# Mutating an antibody Fv against a bacterial DUF2442 protein

The antibody covered a mixed surface on its target, a bacterial DUF2442 domain-containing protein. Helices supplied proline, valine, alanine and aromatic side chains, while the neighbouring loops offered aspartates and accessible backbone.

Target sequence: MYLKVTDVEYNGDYSLICTFNDGAVKKVDMTPVLDAPAFQELKDLDLFKQFGLDETIFWGNGADIAPEWLYQNGVPVA

Starting Fv, with heavy (HC) and light (LC) chains: VH: QVQLVQSGAEVKKPGASVKVSCKAFGYTFTRSAIHWVRQAPGQGLEWVGWINPYNGKTNYAQKFQGRVTMTRDTSISTAYMELSRLRSDDTAVYYCARGRFLDGMFDIWGQGTMVTVSS VL: DIQMTQSPSSVSASVGDRVTIACRASESITFFLNWYQQRPGKAPQLLIYAANILASGVPSRFSGSGSGTDFTLTINSLQPEDFATYYCQQFQEFPFTFGGGTKLEIK

Backbone model:
């Protein structure tokens, strides 16, 4: 079974709280990826907040992000 | 089931143009970038550019700026690359590829389209 | 433009060997580095992304490491199907660029 994001919530600034299909919940700082070409428009917080979910997080500009990266770089939330 | 299917091989004379198509199957076309990468015979891979199928935004490698145009038709889930003023060193296999993960990882590739430019 | 330099350009190895392929970026690309495998006459296939994450379906004998400018692909027990050409690719900034390739040959 591939890793999937099952829920995502905006957590202020460039931070997201992600729930995964194995039950893990992680707080993820998206700052490290903001300089990638696909993400530069998302430095605008209004656009950053306008994400969707389909097995992983995607944005209206066509950008998405791998669940594995979110999982590896997230911090567990109690 | 996810695949990219490209148009057939082309033979062109110097100075002509070529338009290669890339049809997407098995995923939502507008959610992932389409990149074009070419490979001259016996050579390595060279990025040509990309298009965001949702909004049509493009970025081209400087080497191709002014000669390449990338477009898409979302109603038939198809991307296009047109290269003009062809010369013999444009002879290559042209691939389309789906970009995932920050639109930078090419996880699905088309089968390639051979473009031969000869007089 | 960020130049990607691969070494070696070719390597001969036997089934069961451990092989290491290097990729160097002309400036920092942090972790924005992918590896592709290309068999003769075929399109490239994604092997590793974000420096060290295996793509779906890729055998665990493949691994990637590195960050910044120096990256390594390791194959820990060569199989007959691993004889191919390997490319690194950066996606830190446009234009995306590839290394020159490393041809892995059987001997």
């Amino acid at each position: 079974m591939y890793l999937k994001v099952t829920d995502v919530e905006y957590n202020g600034d460039y931070s997201l709280i992600c729930t995964f299909n194995d039950g893990a919940v992680k707080k993820v700082d998206m700052t490290p990826v903001l300089d990638a070409p696909a993400f530069q428009e998302l430095k605008d917080l209004d656009l950053f907040k306008q994400f969707g979910l389909d097995e992983t997080i995607f944005w209206g500009n066509g950008a998405d992000i791998a669940p594995e990266w979110l999982y590896q770089n997230g911090v567990p939330v109690a | 089931q996810v695949q990219l299917v490209q148009s057939g091989a082309e033979v062109k004379k110097p100075g002509a143009s070529v338009k290669v198509s890339c049809k997407a199957f098995g995923y939502t076309f507008t959610r992932s970038a389409i990149h074009w990468v070419r490979q001259a015979p016996g050579q390595g891979l060279e990025w040509v550019g990309w298009i965001n199928p949702y909004n049509g935004k493009t970025n081209y490698a400087q080497k191709f700026q002014g000669r390449v145009t990338m477009t898409r038709d979302t109603s038939i889930s198809t991307a296009y690359m047109e290269l003009s003023r062809l010369r013999s060193d444009d002879t290559a296999v042209y691939y389309c590829a789906r970009g995932r993960f920050l639109d930078g990882m090419f996880d699905i590739w088309g089968q390639g389209t051979m473009v031969t430019v000869s007089s | 433009d960020i130049q990607m330099t691969q070494s070696p350009s070719s390597v001969s190895a036997s089934v069961g060997d451990r092989v290491t392929i290097a990729c160097r970026a002309s400036e920092s690309i942090t972790f924005f580095l992918n590896w592709y495998q290309q068999r003769p006459g075929k399109a490239p296939q994604l092997l590793i992304y974000a420096a060290n994450i295996l793509a779906s379906g890729v055998p665990s004998r493949f691994s990637g490491s590195g960050s910044g400018t120096d990256f390594t692909l390791t194959i820990n027990s060569l199989q007959p199907e691993d004889f191919a050409t390997y490319y690194c690719q950066q996606f830190q900034e446009f234009p995306f660029t590839f290394g020159g390739g490393t041809k892995l040959e059987i001997k």

Residues are numbered sequentially along each chain, without an antibody numbering scheme. At the start, the CDR-H3 loop lay against target residues Asp64 to Ala66 and reached Val33 and Phe39, while the LC spanned the target from Pro37 to Trp69.

The structures and binding outcomes were all predicted by computer, and none was measured. In each round, a script mutated the current lead, meaning the best design so far.

## Round 1: HC p.Asp103Gly

HC Asp103, in CDR-H3, rested against target Ala38, close to the like-charged target Asp64. The complex bearing glycine here was predicted to be about as tight as the starting one, so the mutation was not kept. Glycine only grazed Ala38. Relief from repulsion may have offset the lost packing.

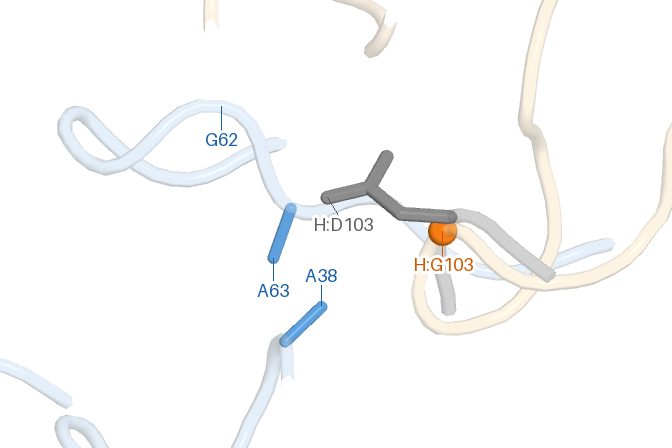
HC p.Asp103Gly, with the old residue in gray, the new one in orange, and target Ala38, Gly62 and Ala63 in blue. Here and below, any dashes link polar atoms that lie close in one sampled model; some don't hold up in repeat predictions, and the text doesn't count them.

## Round 2: HC p.Ser32His

HC Ser32, in CDR-H1, made glancing contact with target Gly62. Predicted binding held with histidine, and the current lead stayed. The ring brushed target Gly62 and Asp64, and HC Asp103 no longer sat close to Asp64. These shifts were apparently too marginal to matter.

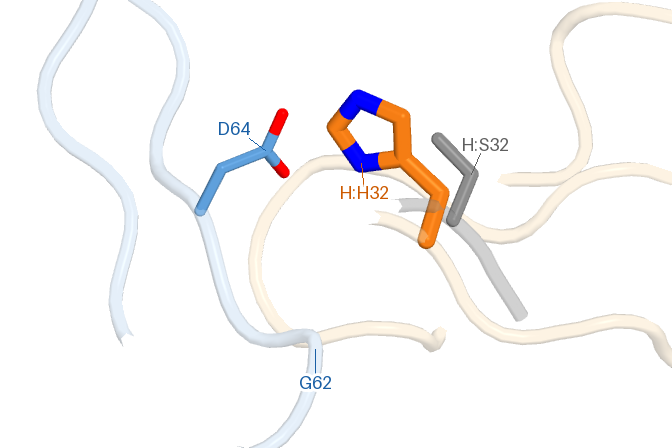
HC p.Ser32His beside target Gly62 and Asp64.

## Round 3: HC p.Phe101His

HC Phe101, in CDR-H3, lay against target Ile65, Ala66 and Trp69, and its backbone hydrogen-bonded to target Asp64. Introducing histidine left predicted affinity essentially unchanged, and phenylalanine was retained.

Histidine preserved those contacts, suggesting that another flat ring could fit. Elsewhere, HC Asp103 was no longer near target Asp64, and LC Ser56 lost its packing against target Tyr2.

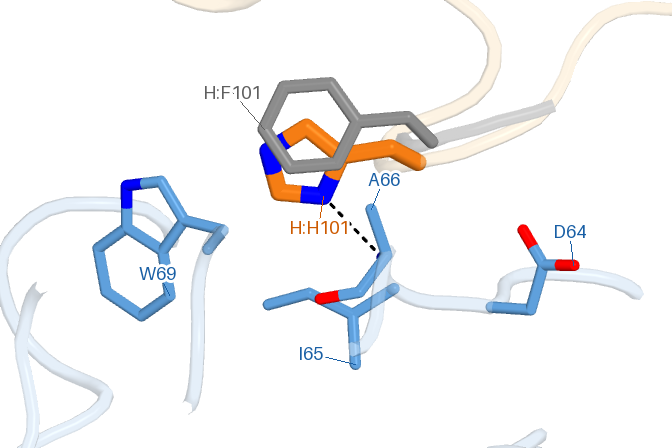
HC p.Phe101His with target Asp64, Ile65, Ala66 and Trp69.

## Round 4: LC p.Phe32Asp

LC Phe32, in CDR-L1, covered target Ala36. The complex with aspartate was predicted to be looser than with the current lead, and the mutation was dropped. No reliable structure emerged, but a carboxylate would plausibly pay to shed water beside this nonpolar patch.

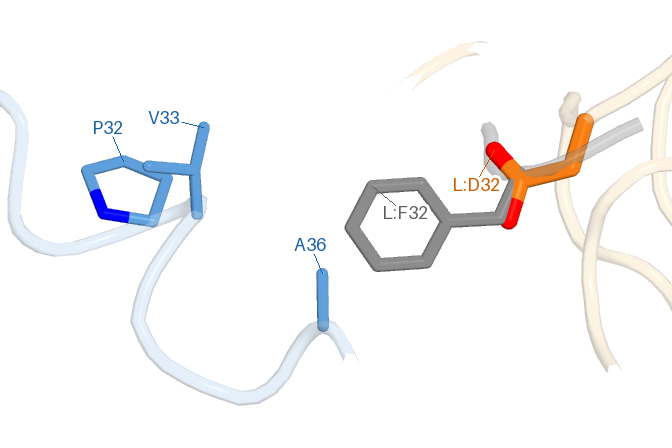
LC p.Phe32Asp near target Pro32, Val33 and Ala36.

## Round 5: HC p.Phe101Val

Valine replaced the HC Phe101 ring that met target Ile65, Ala66 and Trp69. Predicted binding worsened, so phenylalanine stayed. The new contacts could not be placed with confidence, although a short, branched side chain probably could not span the same surface as a ring.

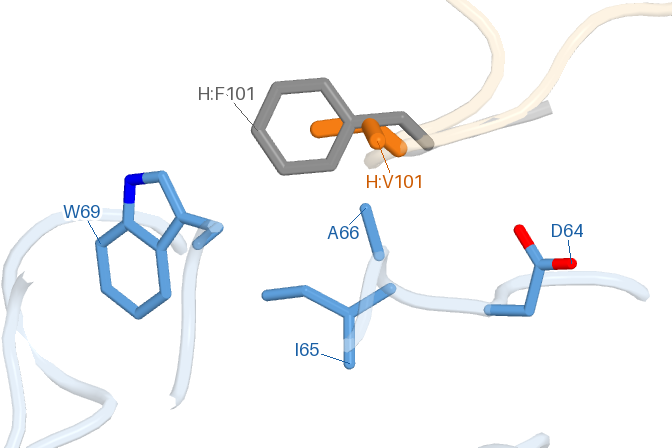
HC p.Phe101Val with target Asp64, Ile65, Ala66 and Trp69.

## Round 6: LC p.Gln92Arg

LC Gln92, in CDR-L3, skimmed target Asp35, Ala36 and Pro37. Introducing arginine increased predicted affinity, and this design became the current lead.

Arginine packed against Asp35 and hydrogen-bonded to its backbone. Its longer reach probably turned a passing contact into a defined one. The positive charge may also have suited the aspartate, though no salt bridge appeared.

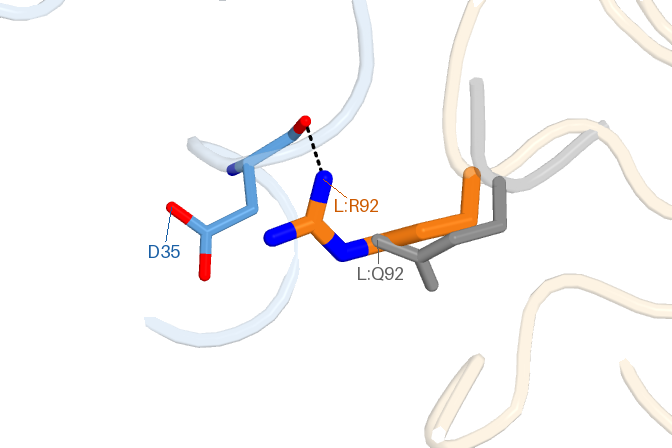
LC p.Gln92Arg beside target Asp35.

## Round 7: HC p.Phe101Arg

Arginine took the place of HC Phe101 over target Ile65, Ala66 and Trp69. The resulting complex was predicted to be far looser, and the mutation was discarded. Its arrangement was uncertain. Despite the nearby target Asp64, a flexible, charged chain was probably a poor substitute for a ring on this hydrophobic surface.

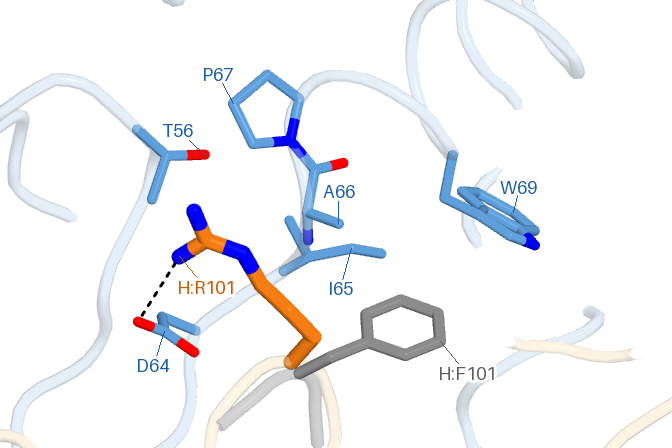
HC p.Phe101Arg among target Thr56, Asp64, Ile65, Ala66, Pro67 and Trp69.

## Round 8: LC p.Tyr49Lys

LC Tyr49, a framework residue, leaned on target Ala66 and hydrogen-bonded to target Glu68. Computed binding worsened sharply with lysine, so tyrosine remained. The model gave no dependable geometry. Lysine could in principle pair with glutamate, but presumably could not replace both the ring's packing and its positioned hydroxyl.

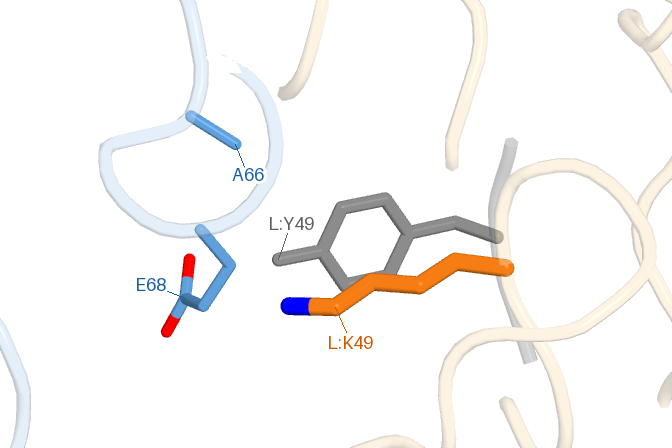
LC p.Tyr49Lys near target Ala66 and Glu68.

## Round 9: LC p.Phe96Leu

In the current lead, LC Phe96 of CDR-L3 touched target Pro37 only lightly. Introducing leucine decreased predicted affinity, and it was not adopted. Leucine made no consistent contact with the target. So small a loss hardly explained the result, and the ring may also have supported neighbouring antibody loops.

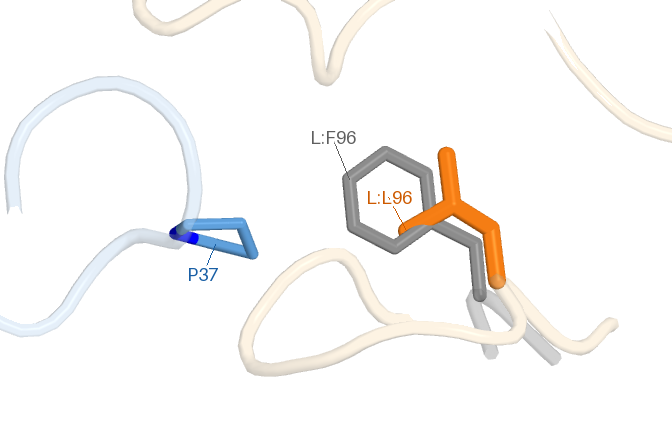
LC p.Phe96Leu near target Pro37.

## Round 10: HC p.Leu102Phe

HC Leu102, in CDR-H3, nestled among target Val33, Ala36 and Phe39 and shared a main-chain hydrogen bond with target Asp64. The complex bearing phenylalanine was expected to be looser, so leucine stayed.

Phenylalanine kept these interactions and also reached target Ile65, so the contacts alone did not explain the decline. The larger, stiffer side chain may have strained the fit.

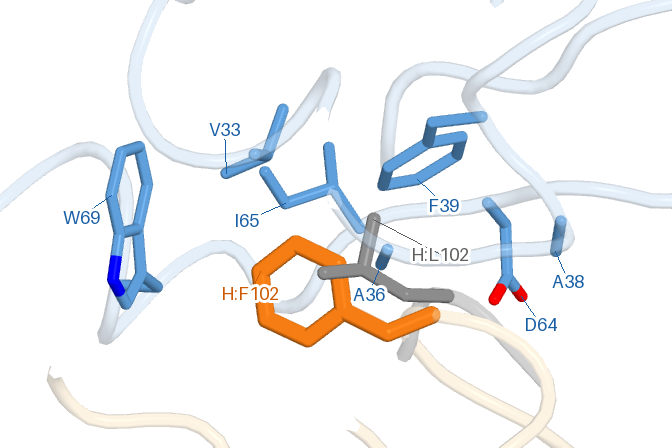
HC p.Leu102Phe among target Val33, Ala36, Phe39, Asp64, Ile65 and their neighbours.

## Round 11: LC p.Phe31Met

LC Phe31, in CDR-L1, sat against target Pro32, Val33 and Trp69. Modelled binding worsened with methionine, which was set aside. It found no lasting contact with the target. Proline and tryptophan both pack well against aromatic faces, so shape probably mattered alongside hydrophobicity.

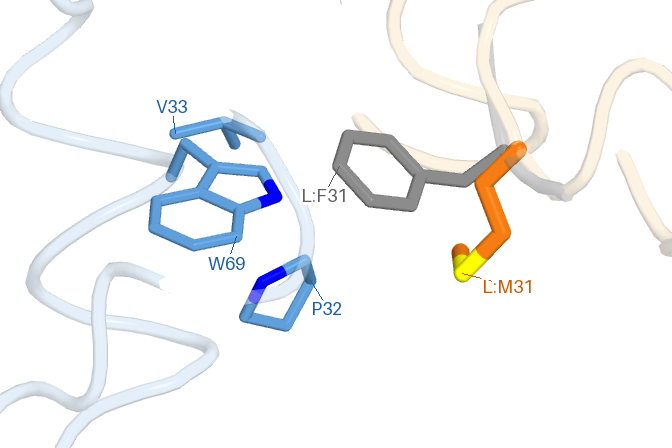
LC p.Phe31Met with target Pro32, Val33 and Trp69.

## Round 12: LC p.Phe94Tyr

LC Phe94, in CDR-L3, rested on target Pro37. Introducing tyrosine greatly increased predicted affinity, and the mutation joined LC p.Gln92Arg in the current lead.

Tyrosine still rested on Pro37 and made no new hydrogen bond to the target, while HC Asp103 lost its packing against target Ala38. The contacts therefore left the gain unexplained. One possibility is that the hydroxyl suited a partly water-exposed position.

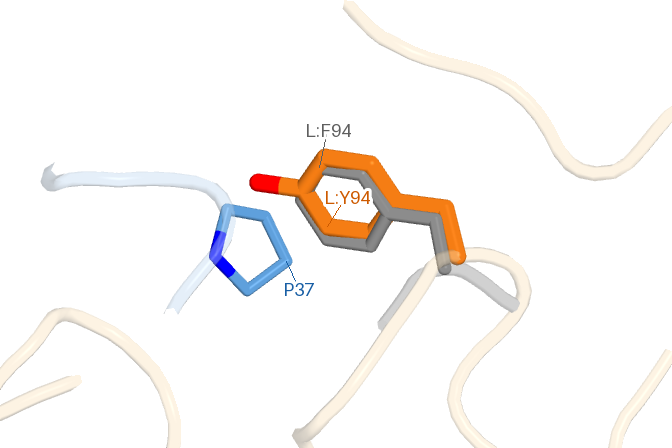
LC p.Phe94Tyr beside target Pro37.

## Round 13: LC p.Ile53Asn

LC Ile53, in CDR-L2, packed against target Glu68 and Trp69. The complex with asparagine was predicted to be much looser than with the current lead, and isoleucine was retained.

Asparagine gave up that packing and hydrogen-bonded to target Gln72, while LC Asn52 lost its own bond to Gln72. The mutation thus seemed to sacrifice nonpolar contact merely to relocate a hydrogen bond. HC Asp103 regained its packing against target Ala38, evidently without compensating.

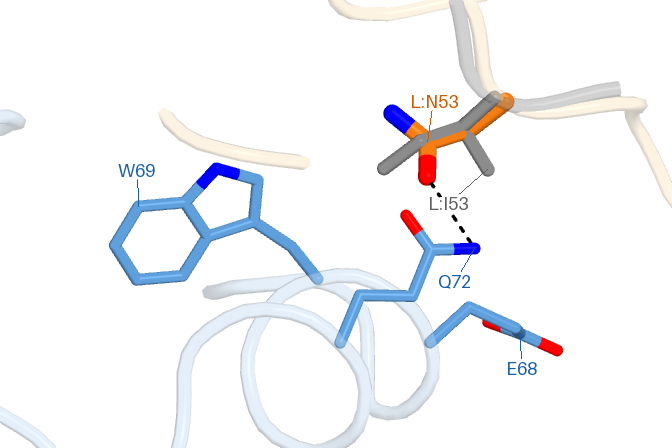
LC p.Ile53Asn with target Glu68, Trp69 and Gln72.

## Round 14: HC p.Ala33Asn

HC Ala33, in CDR-H1, had no persistent contact with the target. Predicted binding held with asparagine, leaving the current lead in place. The longer side chain just reached target Asn61 and Gly62, probably too lightly to contribute.

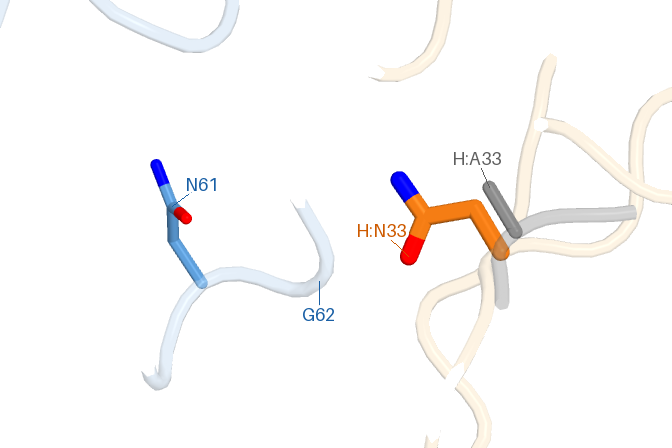
HC p.Ala33Asn near target Asn61 and Gly62.

## Round 15: HC p.Phe101His

Histidine was tried again, now alongside LC Arg92 and Tyr94. HC Phe101 still met target Ile65, Ala66 and Trp69, with its backbone bonded to target Asp64. This time histidine decreased predicted affinity and was dropped.

It kept those contacts and added a hydrogen bond to the Ala66 backbone, while HC Leu102 gained packing against Ile65. Burying a more polar ring may have cost more than the bond returned, but the contacts did not explain the difference from round 3.

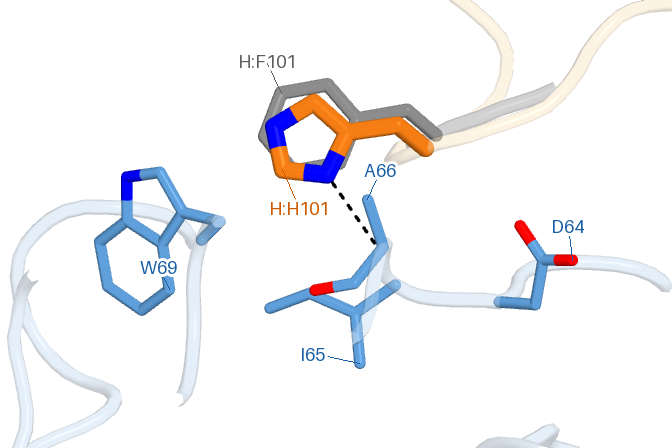
HC p.Phe101His beside target Asp64, Ile65, Ala66 and Trp69.

## Round 16: LC p.Arg92Lys

LC Arg92 lay along target Asp35 and hydrogen-bonded to its backbone. The complex bearing lysine was computed to be looser, so arginine stayed. Lysine lost the bond and merely brushed target Asp35 and Pro37. With glutamine also less favored, this suggested that arginine's reach and flat guanidinium group mattered beyond charge alone.

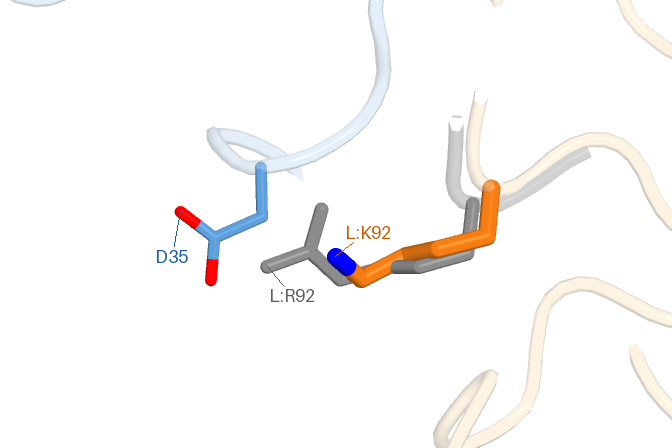
LC p.Arg92Lys beside target Asp35.

## Round 17: LC p.Asn52Ser

LC Asn52, in CDR-L2, hydrogen-bonded to target Gln72. Predicted binding worsened with serine, and asparagine was kept. Serine had no stable contact with the target, probably because it was too short to reach Gln72.

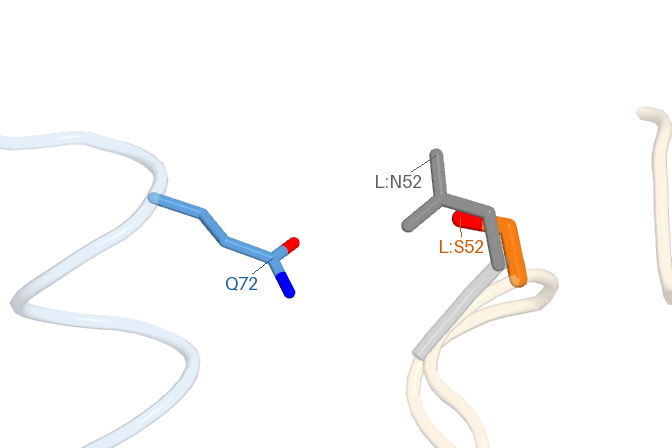
LC p.Asn52Ser near target Gln72.

## The final design: LC p.Gln92Arg + p.Phe94Tyr

The best design carried these two CDR-L3 mutations and an unchanged HC. It was predicted to bind far better than the starting Fv, and its interface was modelled with confidence.

Final sequence: VH: QVQLVQSGAEVKKPGASVKVSCKAFGYTFTRSAIHWVRQAPGQGLEWVGWINPYNGKTNYAQKFQGRVTMTRDTSISTAYMELSRLRSDDTAVYYCARGRFLDGMFDIWGQGTMVTVSS VL: DIQMTQSPSSVSASVGDRVTIACRASESITFFLNWYQQRPGKAPQLLIYAANILASGVPSRFSGSGSGTDFTLTINSLQPEDFATYYCQQFREYPFTFGGGTKLEIK

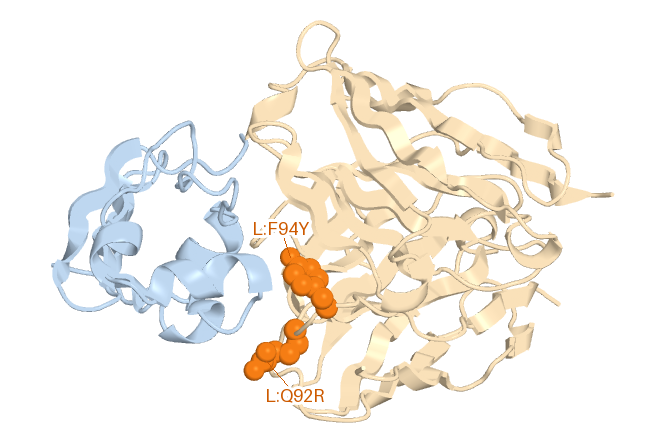
The whole final complex, with the target in pale blue, the binder in pale orange and the side chains of LC p.Gln92Arg + p.Phe94Tyr as orange spheres.

## What this target wants from a binder

At the centre, the predictions favored well-fitted nonpolar side chains: phenylalanine at HC 101 over target Ile65, Ala66 and Trp69, and leucine at HC 102 against target Val33, Ala36 and Phe39. Both also bonded to target Asp64 through their backbones. Salt bridges from HC Arg31 to target Asp54 and from HC Arg100 to target Asp64 persisted, as did a hydrogen bond from HC Asn52 to target Asn61, but these binder positions were never varied.

In the LC, the predictions favored phenylalanines at 31, 32 and 96, tyrosine at 49, isoleucine at 53 and tyrosine at 94, the last lying against target Pro37. They also favored polar side chains long enough to reach their partners, with LC Arg92 meeting the backbone of target Asp35 and LC Asn52 meeting target Gln72.

The predictions argued against trading packed rings for charged or nonaromatic side chains, making LC 53 polar, or enlarging HC 102. Changes at HC 32, 33 and 103 made little predicted difference. Although the surface was acidic, neither positive charge nor extra contacts alone ensured better predicted binding.